A design review of a minibinder against a Dojkabacteria hydrolase-like protein

The binder covered a surface made largely of loops, with a few helices and a strand, on the KANL3/Tex30 alpha/beta hydrolase-like domain-containing protein from a Candidatus Dojkabacteria bacterium. Every structure and outcome here was computed, with no affinity measurement behind it.

Target sequence: MKFIYLPGNGKVNESELREFVRMLEDHNQKVAGHQYLHWADESLSFDEESELEILKEEFNDEEYVVLGKSIGTYLAVKVAEKLKEKVKFVVLMGIPTGIGEDKTSQYSKILSELDCPIYVIQNDKDPYGVLDDMRKVMEGVDYNEIVMEADNHIYMYADEVENILINAGILESL

Starting binder, 76 residues: REELFARILELVAGAEEELLEKAEERIEELRKFSDVMVDEFEEFFDERIAAIDPDSPKFSSKAARAVLRAFNDVDF

Predicted complex (target, then binder):
């Protein structure tokens, strides 16, 4: 079992990535915390194809748990499209609804074909994706919805995700 | 919003071909973004553009880099 964590766009999201990686490493899990090329080279910008090509190096003959925040939820969908039945669990945090229909339309199309548990954690007044808009993006997907009372785009919910994964039998209580 | 993008395209027009293409691609992505995200981009871009010497012979190239950097600052 291998975990893949896909962060939000800006380098400021490195702190959220490290919190999730730390939690998973405390459970003795294999974890790939993906760091974007543009975090190390400011002349680059988010490029889906380049990031997916790097992520292929993490793919082998394992089963996967995929975690994503913001634009990382979109990459999580693309990773799940590639890995298919090897993805055993998905957690999406802060789905961005204003990144263009060419991306948001892919969530329901790809995720509705997965047979694994899918969780979405969304701040109800997230300015980048209010709850009702997230529900439209996810229309037709069988998923577990966790609504947090917050008006920001901060998803430091490692404790909540840990509990989800323990209750699902993916992690053991520490 | 189109006024913002037209202004940016004028500022970057003299940049090197590769850099100009990168900046134009980011503007095309921004056209798909919500008002909240575009407003945040504009705030970051305006801060960066204000720091550029308006008489610099490299103004357009620096403005194009400001597009890329401001895009990377938006918290999507």
């Amino acid at each position: 079992m291998k975990f893949i964590y896909l962060p939000g766009n800006g380098k400021v999201n490195e702190s959220e990535l490290r919190e999730f990686v730390r939690m998973l490493e405390d459970h003795n899990q294999k974890v790939a915390g993906h760091q974007y090329l543009h975090w190390a080279d400011e002349s680059l910008s988010f490029d889906e194809e380049s990031e997916l090509e790097i992520l292929k190096e993490e793919f082998n003959d394992e089963e996967y748990v995929v975690l994503g925040k913001s634009i990382g939820t979109y990459l999580a969908v693309k990773v799940a499209e590639k890995l298919k039945e090897k993805v055993k669990f998905v957690v999406l945090m802060g789905i961005p609804t204003g990144i263009g229909e060419d991306k948001t339309s892919q969530y329901s199309k790809i995720l509705s074909e997965l047979d694994c548990p899918i969780y979405v954690i969304q701040n109800d007044k997230d300015p980048y994706g209010v709850l009702d808009d997230m529900r439209k993006v996810m229309e037709g997907v069988d998923y577990n919805e966790i609504v947090m009372e917050a008006d920001n785009h901060i998803y430091m919910y490692a404790d909540e995700v840990e509990n989800i994964l323990i209750n699902a039998g993916i992690l053991e209580s520490l | 919003r189109e006024e913002l993008f037209a202004r940016i395209l004028e500022l970057v027009a003299g940049a090197e071909e590769e850099l100009l293409e990168k900046a134009e691609e980011r503007i095309e992505e921004l056209r798909k973004f919500s008002d909240v995200m575009v407003d945040e981009f504009e705030e970051f871009f305006d801060e960066r553009i204000a720091a550029i010497d308006p008489d610099s012979p490299k103004f357009s190239s620096k403005a194009a880099r400001a597009v890329l950097r401001a895009f990377n600052d938006v918290d999507f």

Each step was made on the working design, the best so far, and compared with it. All swaps were in the binder.

The first step combined Val36Ala, in helix 3 against the target's Pro127 and Tyr128, with Lys58Glu, in a loop without lasting target contact. Predicted binding improved, and both swaps entered the working design. Ala36 touched only Tyr128 and Glu58 stayed clear of the target, so the contacts did not explain the gain.

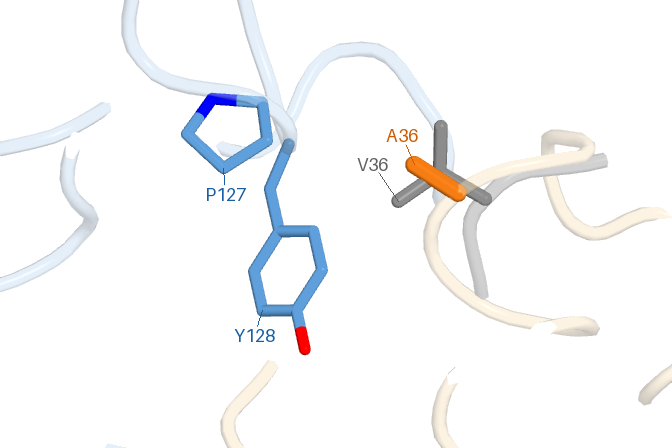
Val36Ala beside the target's Pro127 and Tyr128, with the old side chain gray, the new one orange and target residues blue. In every panel, a dashed line is a polar contact in that particular model; the description keeps to bonds found in a majority of the models.

Met37Arg and Glu40Asp changed helix 3, where methionine lay against the target's Gly98, Ile99 and Tyr128, and glutamate hydrogen-bonded to Tyr128. The pair came out far behind in the prediction. Asp40 kept that bond and Arg37 bonded to the Gly98 backbone, but both Arg37 and the binder's Phe33 lost touch with Ile99. A charge probably suited this nonpolar patch poorly.

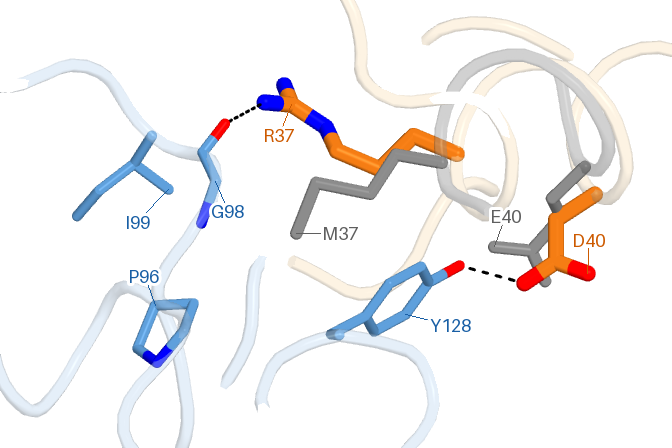
Met37Arg and Glu40Asp near the target's Gly98, Ile99 and Tyr128.

Met37Glu replaced the same methionine, alongside Glu29Arg in helix 2, where glutamate grazed the target's Lys103. Predicted affinity fell sharply. Arg29 found hydrogen bonds to the target's Ser45 and Phe46, but Glu37 retained only Tyr128, again suggesting a cost to uncovering Ile99.

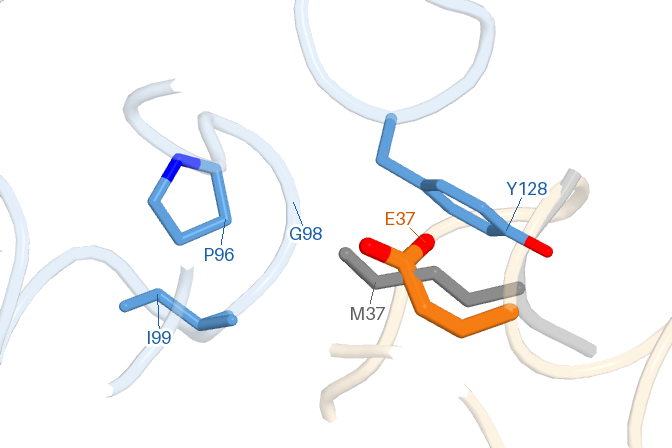
Met37Glu near the target's Gly98, Ile99 and Tyr128.

Phe33Ala removed a loop ring resting on the target's Ile99, while Glu40Leu replaced the hydrogen-bond partner of Tyr128. This variant scored far below the working design and could not be placed reliably on the target. Losing either the nonpolar cover or the polar bond may have been responsible.

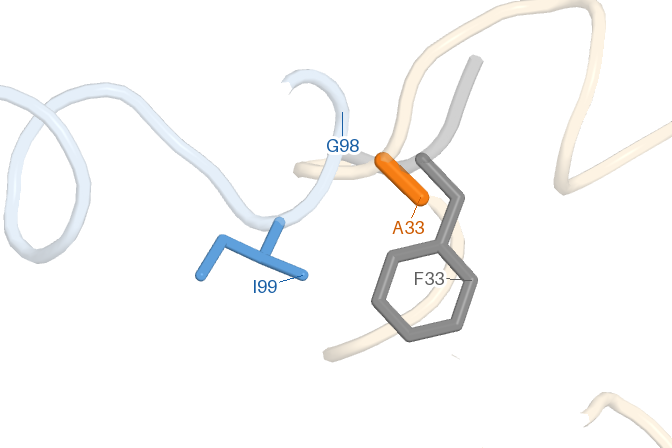
Phe33Ala by the target's Gly98 and Ile99.

Next came Ala36Leu, beside the target's Tyr128, and Phe76Ile, at the binder's C-terminus, which nestled against the target's Asn9, Ile71 and Ile99. Predicted binding was reduced. Leu36 reached Pro127 as well as Tyr128, while Ile76 held Asn9 and Ile71 but not Ile99. The branched chain may have filled the site less well than the ring.

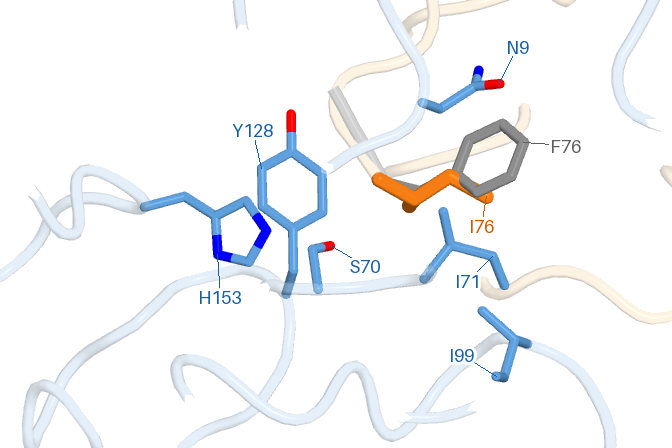
Phe76Ile among the target's Asn9, Ser70, Ile71 and Ile99.

Lys32Glu in helix 2 and Arg69Glu in helix 4 reversed charges that formed salt bridges with the target's Asp102 and Glu42, respectively. Together they were expected to reduce affinity greatly. Both bridges vanished, Glu69 sat close to Glu42, and three binder residues came away from Ile99. Repulsion plausibly loosened the wider interface.

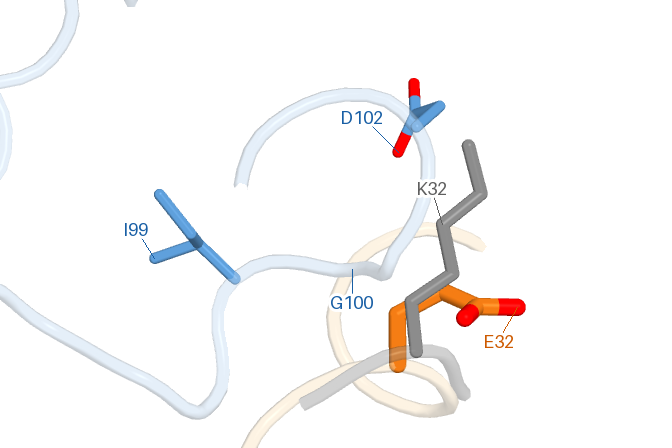
Lys32Glu near the target's Gly100 and Asp102.

Met37Phe and Phe76Lys altered two residues that shared the target's Ile99, the first also touching Gly98 and Tyr128, the second Asn9 and Ile71. The result fell far behind in the prediction, with no dependable binding position. A rigid ring may have crowded position 37, or lysine may have been ill suited to lying between isoleucines.

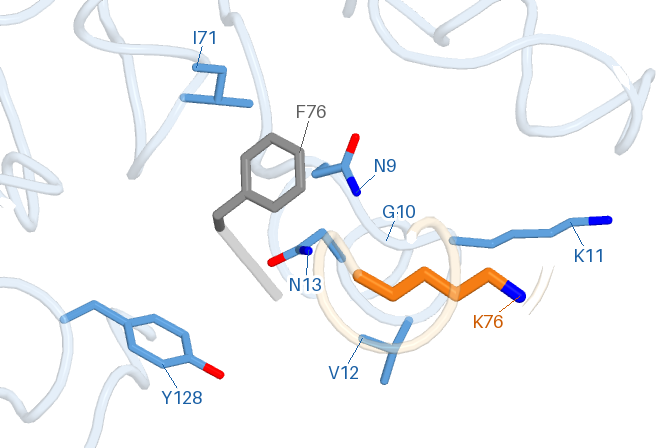
Phe76Lys, laid onto the earlier design's pose, near the target's Asn9, Asn13 and Ile71.

Phe71Leu changed a helix 4 ring lying on the target's Ser45. With it came Asp75Arg, in the tail, where aspartate formed a salt bridge with the target's Lys69 and hydrogen bonds with Asn13 and His153. Predicted affinity decreased steeply. Leu71 left Ser45, and Arg75 lay against the target's Val12, without the bridge or the His153 bond. A site containing lysine probably preferred an acid.

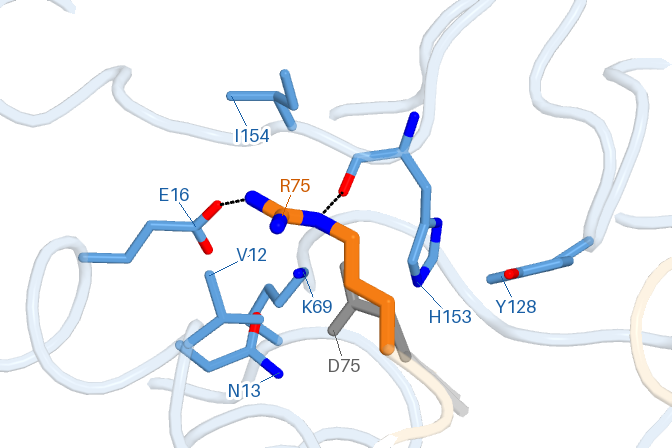
Asp75Arg near the target's Val12, Asn13, Lys69 and His153.

Phe33Leu shrank the side chain on the target's Ile99, and Asn72Tyr replaced a helix 4 residue that touched His38 and bonded to the Glu42 and Leu44 backbones. The pair scored far lower, and its placement was uncertain. Tyrosine may have been too bulky for the amide's niche, though its effect was not isolated.

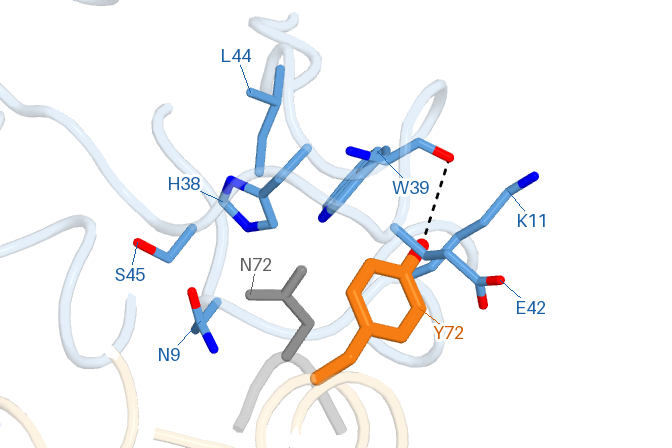
Asn72Tyr near the target's His38, Glu42 and Leu44.

Glu29Ser shortened the residue brushing the target's Lys103, while Asp75Glu lengthened the partner of Lys69, Asn13 and His153. Predicted binding weakened. Ser29 made no consistent contact, and Glu75 kept its backbone bond to His153 but lost Lys69 and Asn13. Charge alone seemed insufficient at position 75, where length probably mattered too.

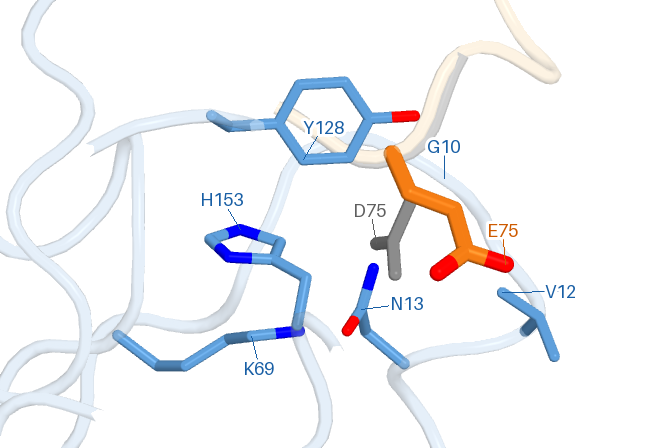
Asp75Glu near the target's Asn13, Lys69 and His153.

Asp75Gln and Phe76Val changed both that acid and the terminal ring against the target's Asn9, Ile71 and Ile99. They came out behind in the prediction. Gln75 lost Lys69 and Asn13, while Val76 touched Pro96 and kept only backbone bonds to Ser70 and Ile71. The tail was probably less firmly held.

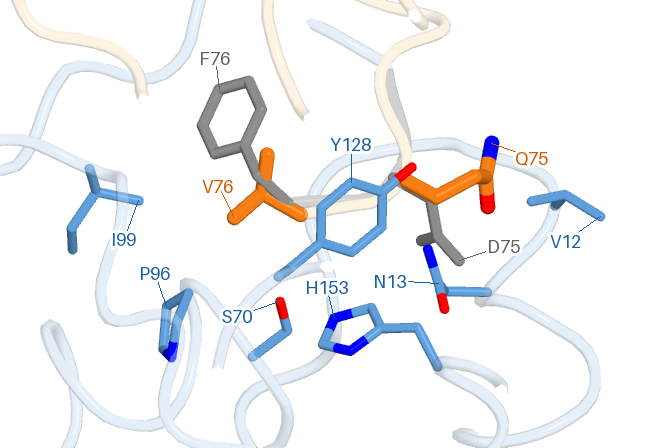
Phe76Val and Asp75Gln near the target's Asn13, Ser70, Pro96 and His153.

Arg26Tyr replaced a helix 2 residue bonded to the target's Ser43 and Ser45, and Phe33Trp enlarged the ring on Ile99. Predicted binding was essentially unchanged, so neither was kept. Tyr26 bonded to the Ser45 and Phe46 backbones, and Trp33 still covered Ile99. Both sites appeared to have room for a large ring.

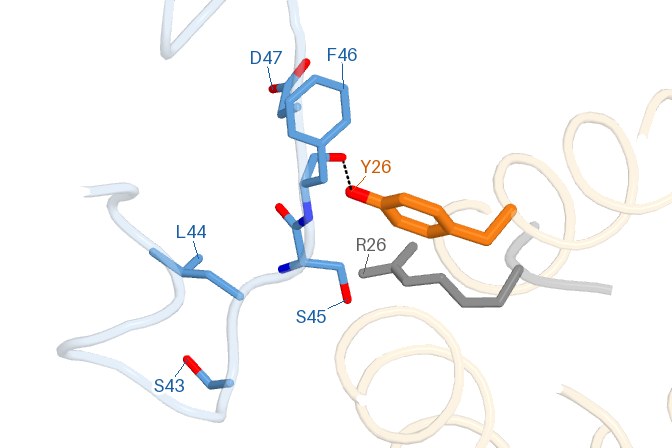
Arg26Tyr along the target's Ser43, Ser45 and Phe46.

Arg26Val shortened that same arginine, while Phe71Tyr added a hydroxyl to the ring on the target's Ser45. Predicted affinity increased, and this became the working design. Val26 only skimmed Ser45, so the arginine's bonds were apparently dispensable. Tyr71 stayed on Ser45, perhaps suiting that polar surface better. It also bonded to the target's Asn9, but through its backbone, so the hydroxyl's role was unexplained.

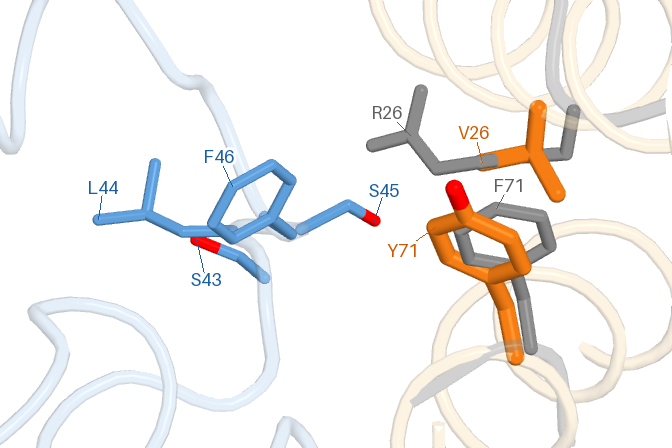
Phe71Tyr and Arg26Val around the target's Ser43, Leu44 and Ser45.

Lys32Glu and Phe33Leu were then tried together, replacing the partners of the target's Asp102 and Ile99. They scored below the working design. Leu33 still touched Ile99, but Glu32 brought a like charge near Asp102, and the binder's Glu29 lost the salt bridge it had formed with Lys103. Repulsion was again a likely contributor.

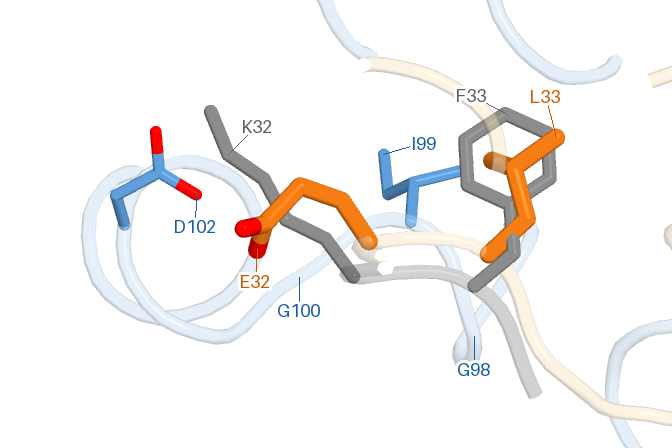
Lys32Glu and Phe33Leu by the target's Ile99, Gly100 and Asp102.

Val26Arg restored arginine near the target's Ser45, together with Leu68Met in helix 4, where leucine lightly touched Glu42, Ser43 and Ser45. This combination was expected to reduce affinity. Arg26 bonded to Ser45 again and Met68 remained peripheral, leaving no evident cause in the contacts.

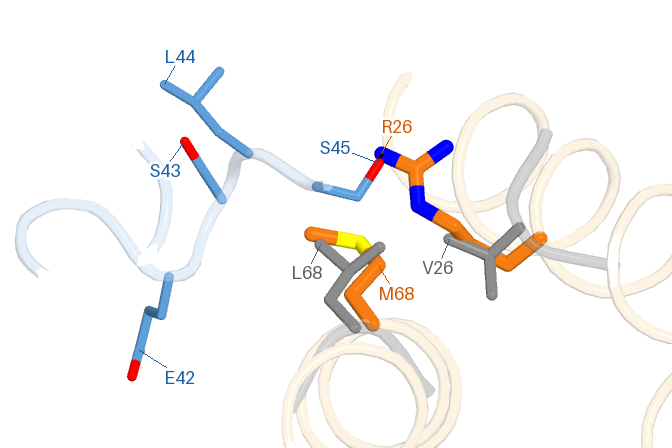
Leu68Met and Val26Arg near the target's Glu42, Ser43 and Ser45.

Val26Arg, beside the target's Ser45, was also paired with Glu10Ala, in helix 1 and without regular target contact. Predicted binding stayed about level, and the working design stood. Arg26 bonded to the Ser43 backbone, while Ala10 remained out of contact. Unless Ala10 masked a cost, arginine and valine were comparable, pointing to Tyr71 for the earlier gain and Met68 for the preceding loss.

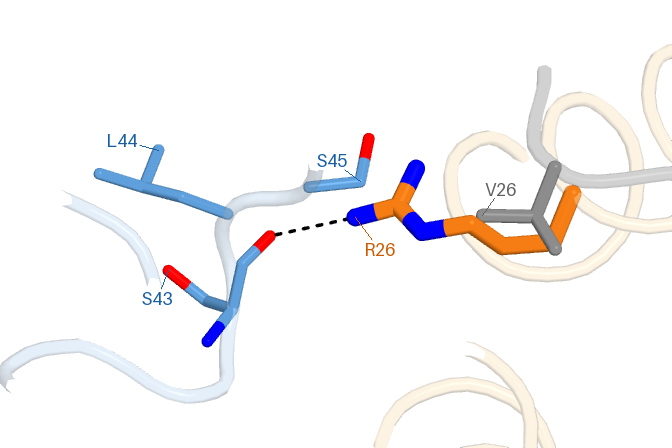
Val26Arg beside the target's Ser43, Leu44 and Ser45.

The best design carried Arg26Val, Val36Ala, Lys58Glu and Phe71Tyr. It came out far ahead of the start in the prediction, with a confidently modelled interface.

Final binder: REELFARILELVAGAEEELLEKAEEVIEELRKFSDAMVDEFEEFFDERIAAIDPDSPEFSSKAARAVLRAYNDVDF

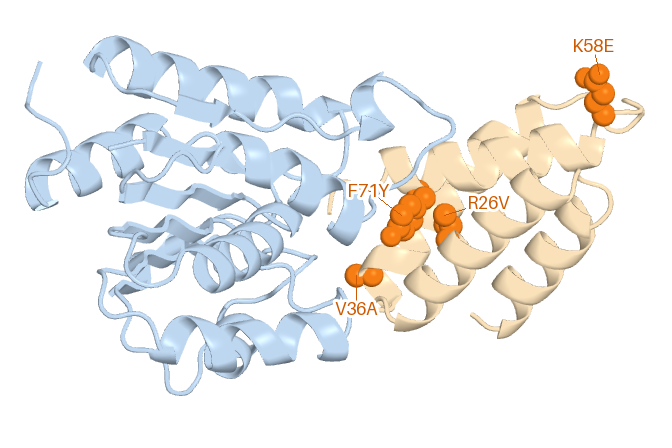
The whole final complex, with the target pale blue, the binder pale orange and side chains that differ from the start as orange spheres.

Because swaps came in pairs, preferences at single positions remained inferences. The predictions favored nonpolar cover over the target's Gly98, Ile99 and Tyr128, from methionine at binder position 37 and an aromatic ring at 33, with Glu40 bonding to Tyr128. In the tail they favored the short acid Asp75 against the target's Lys69 and Asn13, followed by Phe76 against Asn9 and Ile71.

They also favored positive charges at binder positions 32 and 69, facing the target's Asp102 and Glu42, the compact amide of Asn72 by His38 and Leu44, and a ring at 71, probably best as tyrosine, on Ser45. Binder Glu29 paired with the target's Lys103, alanine sufficed at 36, and position 26 appeared tolerant. The predictions argued against charges at 37, acids at 32 or 69, bulk at 72, longer side chains at 75, and giving up the ring at 76.